# Side-chain swaps in a minibinder for glycine cleavage system H protein

The target is glycine cleavage system H protein from Gloeobacter violaceus.

Target sequence: MALEYPEELKYLDSHEYLRVEGDTVVVGVTSYAVDQLGDIVFVSLPEEGDRINRGDSFGSIESVKAVEELYAPLSGTVLSVNTVAVEDPALIGSDPYGDGWLIKVRLADPADELGETMTAEEYRERVEG

Starting binder: SAALRARYFRLANGFIEAVAREGDPEFAEELARIFDREINESDLSPREFKELFRELLERFLERLEARQ

The predicted pose of the binder on its target:
């Protein structure tokens, strides 16, 4: 089955995606990350109101094959956490770009906080070569 | 609380099933016994449950590696 990389998203080398909606960014993991992880069984996320800093770990995602850190693509304040995914981590694997989102963050400075990101085409080239 | 224990069991069962799918029914049975005991007999905080879960997952990852 071919992996999908929605063109409207931005992507990181650590396999997080960003959906930018004004000064709010939705963060999740890519279909490539899901494919590599296998069965996702646990996820640790920050709480609403927490500050996150670009480049730091904001949580972890755990599968029967690996425990991986989740890295913040931006600095900002956590507005929302997907508690449904926390209670049913399989959702992250089945619908990573939709209901399987992880956190929503308010940007401190939208213009400069995204750092280096990839387009879907660049990301596909990176992970699929 | 009953709601919290129900959430812990849902996560535990997901892990147990994934371990069985990976071909380790012996460890899946051990996990079932451990989670049943710890969730029912202890008043685990969310942090304590996370620590237990991580410890058991790391034990499974070691078992997987030993099979390779």

All structures and binding outcomes below come from computation, and none has been measured.

## 1. Mutant Y8H/E17A

Y8 and E17 sit in the binder's first helix, and neither keeps steady contact with the target. In the presence of Y8H/E17A, predicted binding appears greatly enhanced. This mutant replaces the start as the reference, the best design so far and the one that receives the next swaps.

H8 and A17 make no lasting contact either, so the interface does not explain the gain. Alanine favors helices, which makes an effect on the binder's own fold possible.

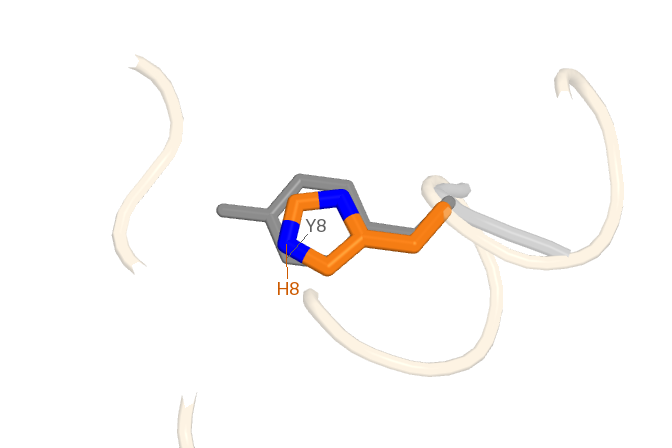
Y8H, with the old side chain gray and the new one orange; target residues, blue in close-ups, are too distant to appear here. These views use one predicted model apiece and draw its polar contacts as dashes; the text goes by what most predictions agree on, which may be fewer bonds.

## 2. Mutant R21K/K50E

R21, in helix 1, forms a salt bridge with target D39. K50, in helix 3, rests on target F42 and hydrogen-bonds to S44. With R21K/K50E, the binder is predicted to bind more avidly, and both swaps enter the reference.

K21 and E50 keep those interactions, while binder F15 loses target V64 and binder A18 loses target D39. Position 50 evidently makes its contacts with either charge, but the source of the gain is unclear.

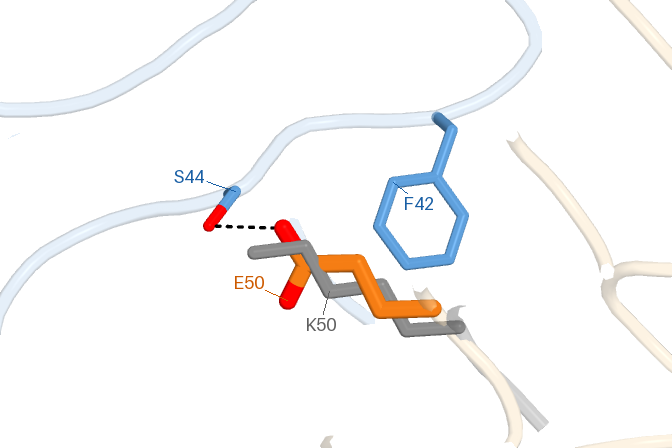
K50E beside target F42 and S44.

## 3. Mutant E22N/L64F

Binder E22 lies against target V64, near the like-charged D39. Binder L64, in helix 3, only grazes target V64. Introduced into the reference, E22N/L64F produces a large predicted loss in binding and is dropped.

N22 hydrogen-bonds to D39 and still touches V64, but F64 finds no steady partner, and binder R54 loses target V67. Any benefit from easing the repulsion may be outweighed by asparagine's poor fit to helices or by an aromatic ring left without a partner.

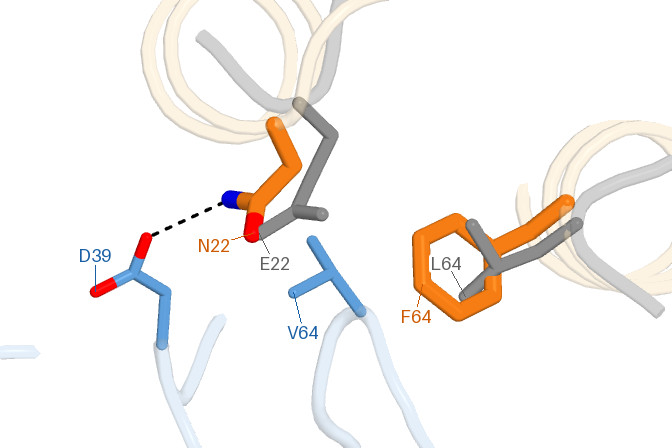
E22N/L64F with target D39 and V64.

## 4. Mutant R54P/L61M

In helix 3, R54 forms a salt bridge with target E62, hydrogen-bonds to S60 and leans on V67. Binder L61 covers target K65 and A66. The prediction for R54P/L61M is severe impairment, so the reference stands.

The mutant cannot be placed reliably on the target. Proline lacks the backbone NH needed for helical hydrogen bonding, so a disrupted helix 3 is plausible, though L61M may contribute.

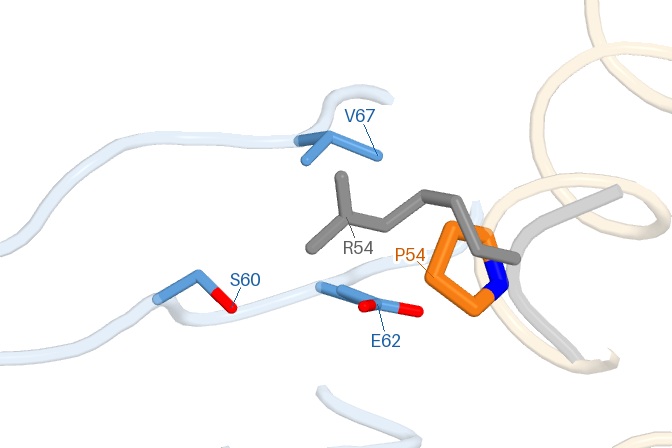
R54P laid onto the reference pose, with target S60, E62 and V67.

## 5. Mutant F15L/E22A

F15, in helix 1, contacts target V41, while binder E22 sits by target V64 and D39. In the presence of F15L/E22A, modelled binding appears sharply diminished, and neither swap is kept.

No dependable pose emerges to show new contacts. Both side chains shrink, which may leave the two target valines less well covered.

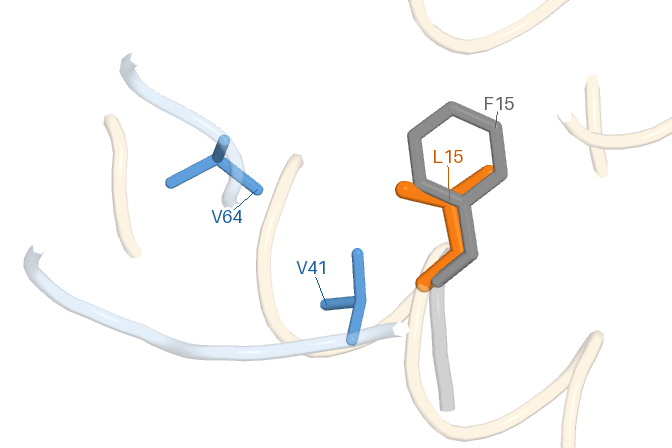
F15L near target V41 and V64.

## 6. Mutant E50H/L57Q

E50 engages target F42 and S44; further along helix 3, L57 lies against target E62 and V67. With E50H/L57Q, the binder is expected to bind far less avidly. The reference is unchanged.

H50 keeps F42 but hydrogen-bonds to E62 instead of S44. Q57 bonds to the target backbone at S63 and A66 and touches V64, while binder F15 moves from target V41 to V64. The new polar bonds may not repay the disturbed packing.

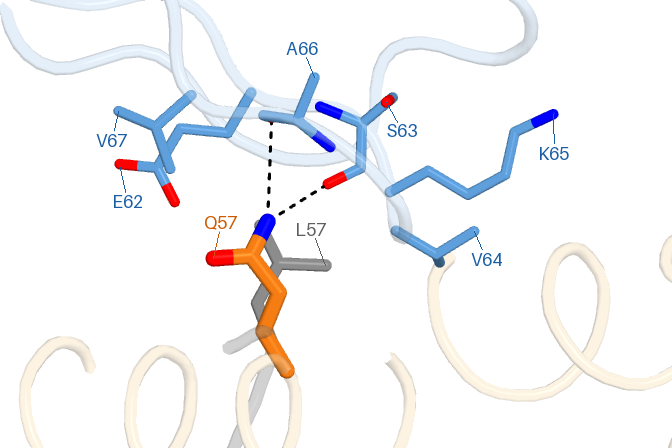
L57Q beside the target stretch from E62 to V67.

## 7. Mutant F53H/F60T

Both phenylalanines belong to helix 3: F53 presses on target V41 and F42, and F60 on target V64. Introduced into the reference, F53H/F60T produces a steep loss in computed binding and is set aside.

The bound arrangement is too uncertain to read. Two large nonpolar rings give way to smaller, polar groups, which probably suit these greasy target residues poorly.

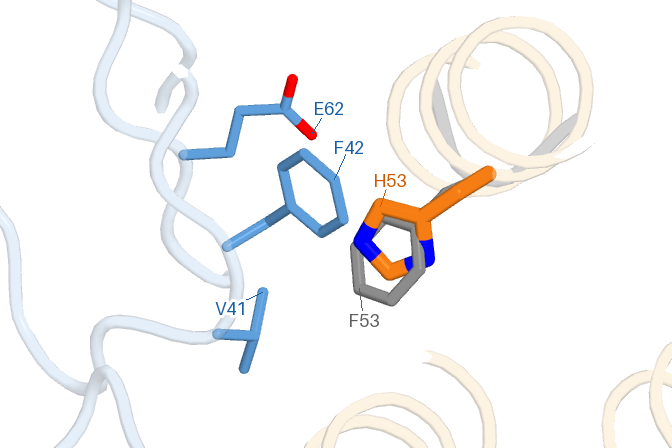
F53H overlaid on the reference pose, with target V41, F42 and E62.

## 8. Mutant F53L/F60V

The same two rings, over target V41, F42 and V64, now become aliphatic side chains. The computed verdict on F53L/F60V is major impairment, and the reference keeps its phenylalanines.

L53 reaches F42 but not V41, and V60 still touches V64. Binder L11 and F49 both lose target F42. Hydrophobic character alone seems insufficient; size and shape probably matter too.

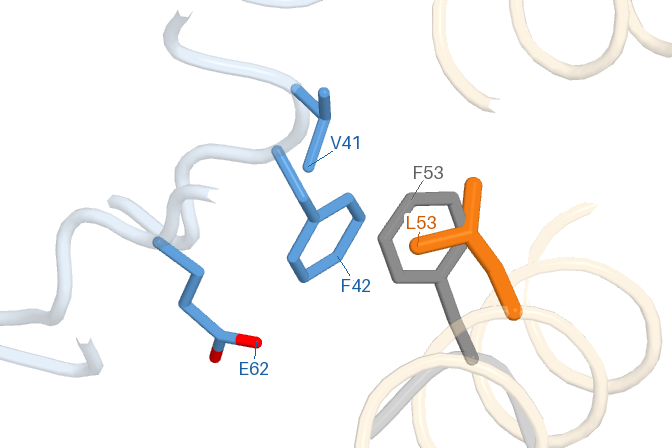
F53L with target V41, F42 and E62.

## 9. Mutant R10K/E22Q

R10, in helix 1, makes a salt bridge to target E87, and binder E22 neighbors target D39 and V64. In the presence of R10K/E22Q, predicted binding appears essentially unaffected, so the reference stays.

K10 merely brushes target E87 and D88. Q22 retains V64 without repelling D39. A lost attraction and a lost repulsion may cancel, or both may count for little.

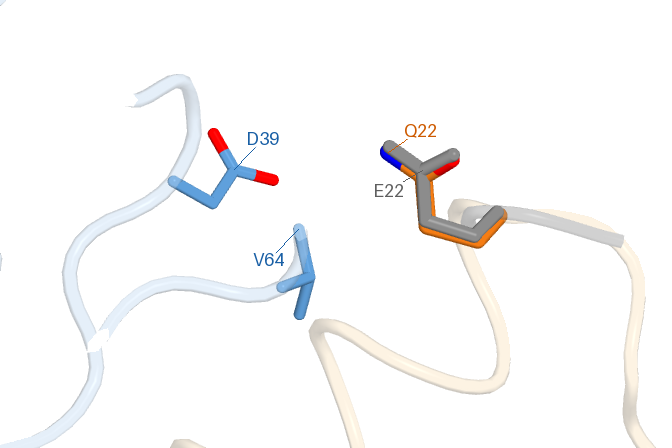
E22Q next to target D39 and V64.

## 10. Mutant R7V/F53W

R7, early in helix 1, rests against target E87, while binder F53 spans target V41 and F42. With R7V/F53W, the binder is predicted to hold the target much more weakly, and the pair is discarded.

There is no trustworthy model of this complex. Tryptophan may be too bulky for the space phenylalanine fills, and valine may be too short to reach E87.

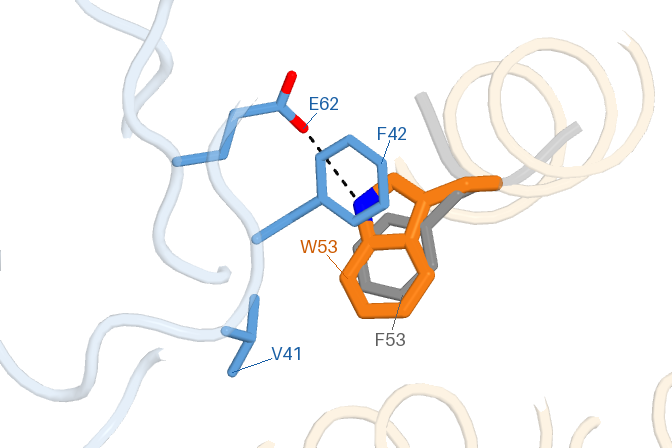
F53W near target V41, F42 and E62.

## 11. Mutant K21H/F60M

Binder K21 pairs its charge with target D39, and binder F60 covers target V64. Introduced into the reference, K21H/F60M produces a loss in predicted binding and is not retained.

H21 offers D39 a hydrogen bond in place of the salt bridge. M60 keeps V64, but binder L11 and F49 come off target F42. Weaker charge pairing and looser packing could each contribute.

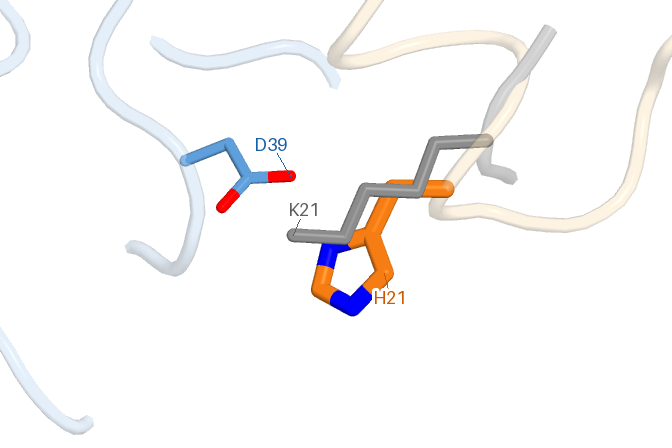
K21H beside target D39.

## 12. Mutant R54N/L57H

Binder R54 and L57 share target E62 and V67, with R54 also bonding to target S60. R54N/L57H is a probable wash in the prediction, and the reference is left alone.

N54 hardly reaches E62. H57, however, lies against target E62 and V64 and hydrogen-bonds to E62 and the backbone of S63 and V64. This network may make up for the missing arginine contacts.

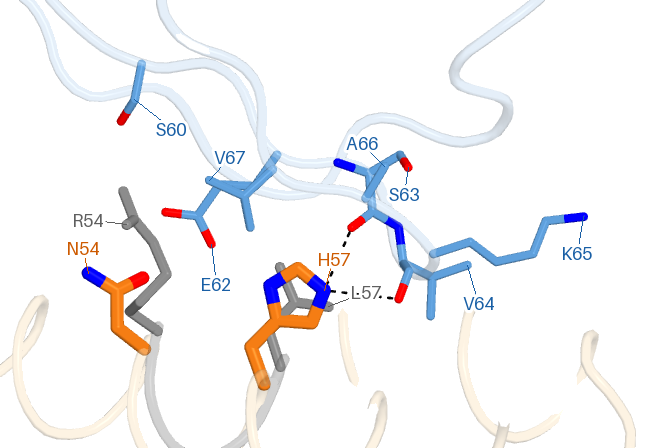
R54N/L57H with target S60 and E62 through V67.

## 13. Mutant F53L/R54E

Binder F53 sits on target V41 and F42, and its neighbor R54 bridges to target E62. In the presence of F53L/R54E, computed binding appears greatly diminished. Neither swap goes forward.

The mutant's position on the target is unresolved. A likely reading is that E54 brings negative charge toward E62 while L53 fills less of the hydrophobic patch.

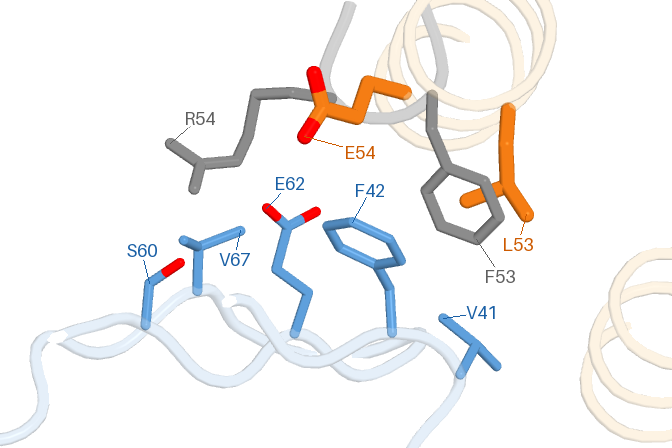
F53L/R54E with target V41, F42, S60, E62 and V67.

## 14. Mutant K21R/L64R

Binder K21 has its salt bridge with target D39, and binder L64 just skims target V64. With K21R/L64R, the binder is expected to bind more avidly. This becomes the reference, with position 21 back at its starting arginine.

R21 keeps the bridge, and binder A18 regains contact with D39. R64 lies against target K65 despite their like charges. Long side chains can touch while holding their charged tips apart, which may help here, but either swap could account for the gain.

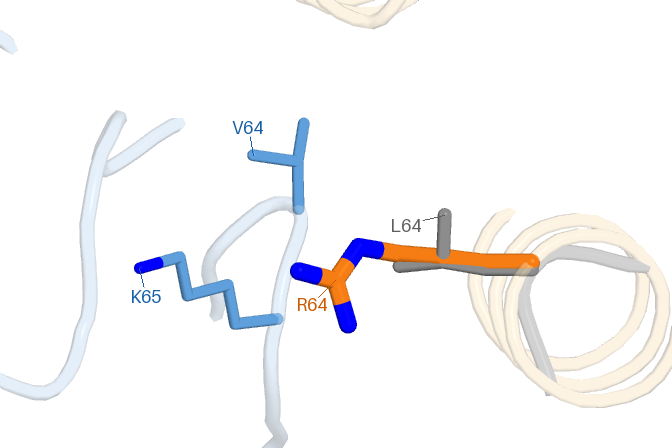
Binder L64R beside target V64 and K65.

## 15. Mutant L57R/F60V

Binder L57 touches target E62 and V67, and F60, one helical turn on, touches target V64. Introduced into the reference, L57R/F60V produces a large drop in modelled binding and is rejected.

R57 gains a salt bridge with E62 and bonds to the target backbone at S63 and A66. Yet V60 scarcely meets V64, and binder E50, R54 and L61 lose target S44, V67 and A66, respectively. The added polar contacts apparently cannot offset these losses.

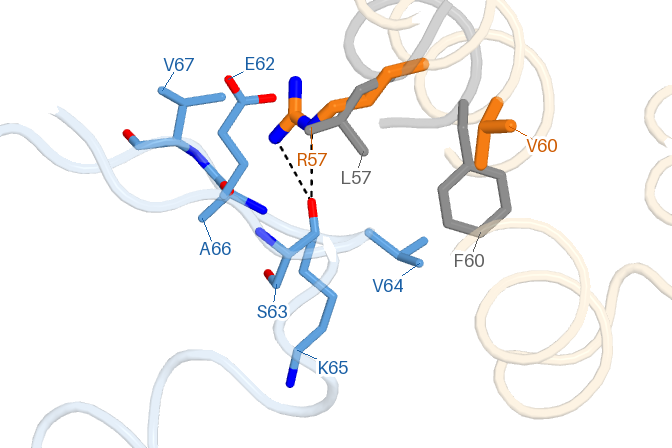
L57R/F60V along target E62 through V67.

## 16. Mutant F53V/R64M

Binder F53 covers target V41 and F42, and binder R64 lies along target K65. For F53V/R64M, the prediction is heavy impairment, so the reference holds.

V53 retains only F42, M64 has no steady contact, and binder L61 loses target A66. Valine is probably too short to span the patch, although losing the K65 contact may also matter.

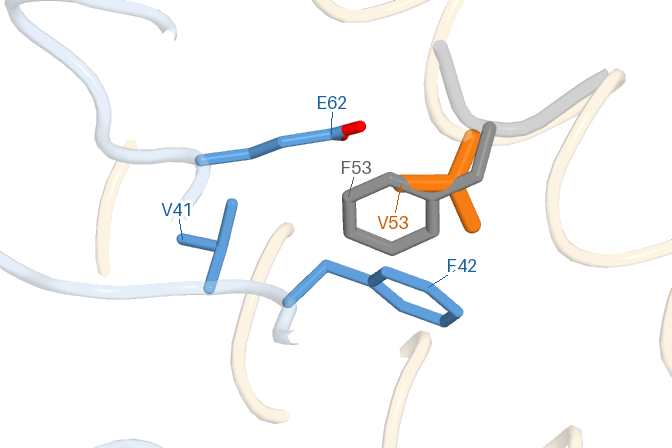
F53V with target V41, F42 and E62.

## 17. Mutant F53L/L57N

Binder F53 meets target V41 and F42, and binder L57 meets target E62 and V67. In the presence of F53L/L57N, predicted binding appears much diminished, and the swaps are not adopted.

L53 again misses V41, while N57 trades its packing for a hydrogen bond to the target backbone at S63. Binder L11 and F49 lose target F42, and binder E50 loses target S44. The smaller side chains seem to loosen the surrounding interface.

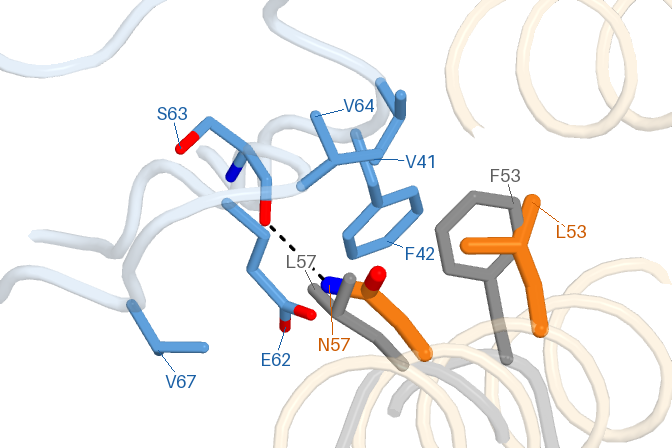
F53L/L57N with target V41, F42, E62, S63, V64 and V67.

## The best design and what the target wants

Mutant 14 is the best overall, differing from the start by Y8H/E17A/K50E/L64R. Its predicted binding is far better than the start's, and its interface is modelled with confidence.

Final binder: SAALRARHFRLANGFIAAVAREGDPEFAEELARIFDREINESDLSPREFEELFRELLERFLERREARQ

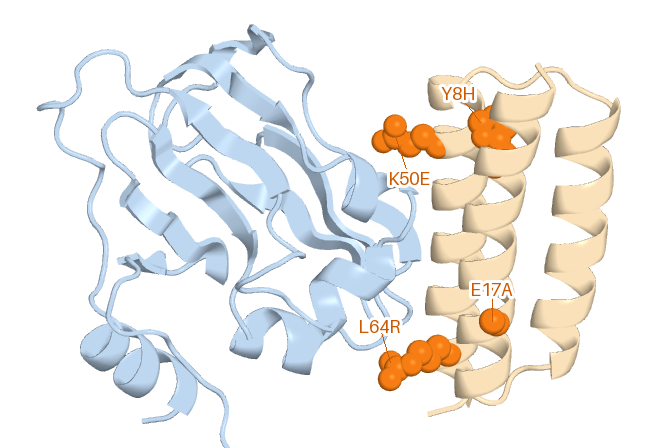
The final complex, with the target pale blue, the binder pale orange and side chains that differ from the start as orange spheres.

The predictions favor close nonpolar cover of target V41 and F42, supplied by binder L11, F15, F49 and F53, and of target V64, supplied by binder F60. Every mutant that replaces F53 or F60 fares worse. Swaps always come in pairs, however, so single-position preferences remain inferences.

Along target S60 to V67, the favored binder has arginine at 54 and leucines at 57 and 61, with N54/H57 a comparable alternative. At the edges, it offers target D39 a positive residue at 21, target E87 arginines at 7 and 10, and target S44 a hydrogen-bonding side chain at 50. Binder R64 adds contact with target K65, and H8/A17 is worth keeping despite making no steady contact.

The predictions argue against shrinking or enlarging F53, shrinking F15 or F60, placing proline or an acid at 54, and adding hydrogen bonds at the expense of packing across the interface.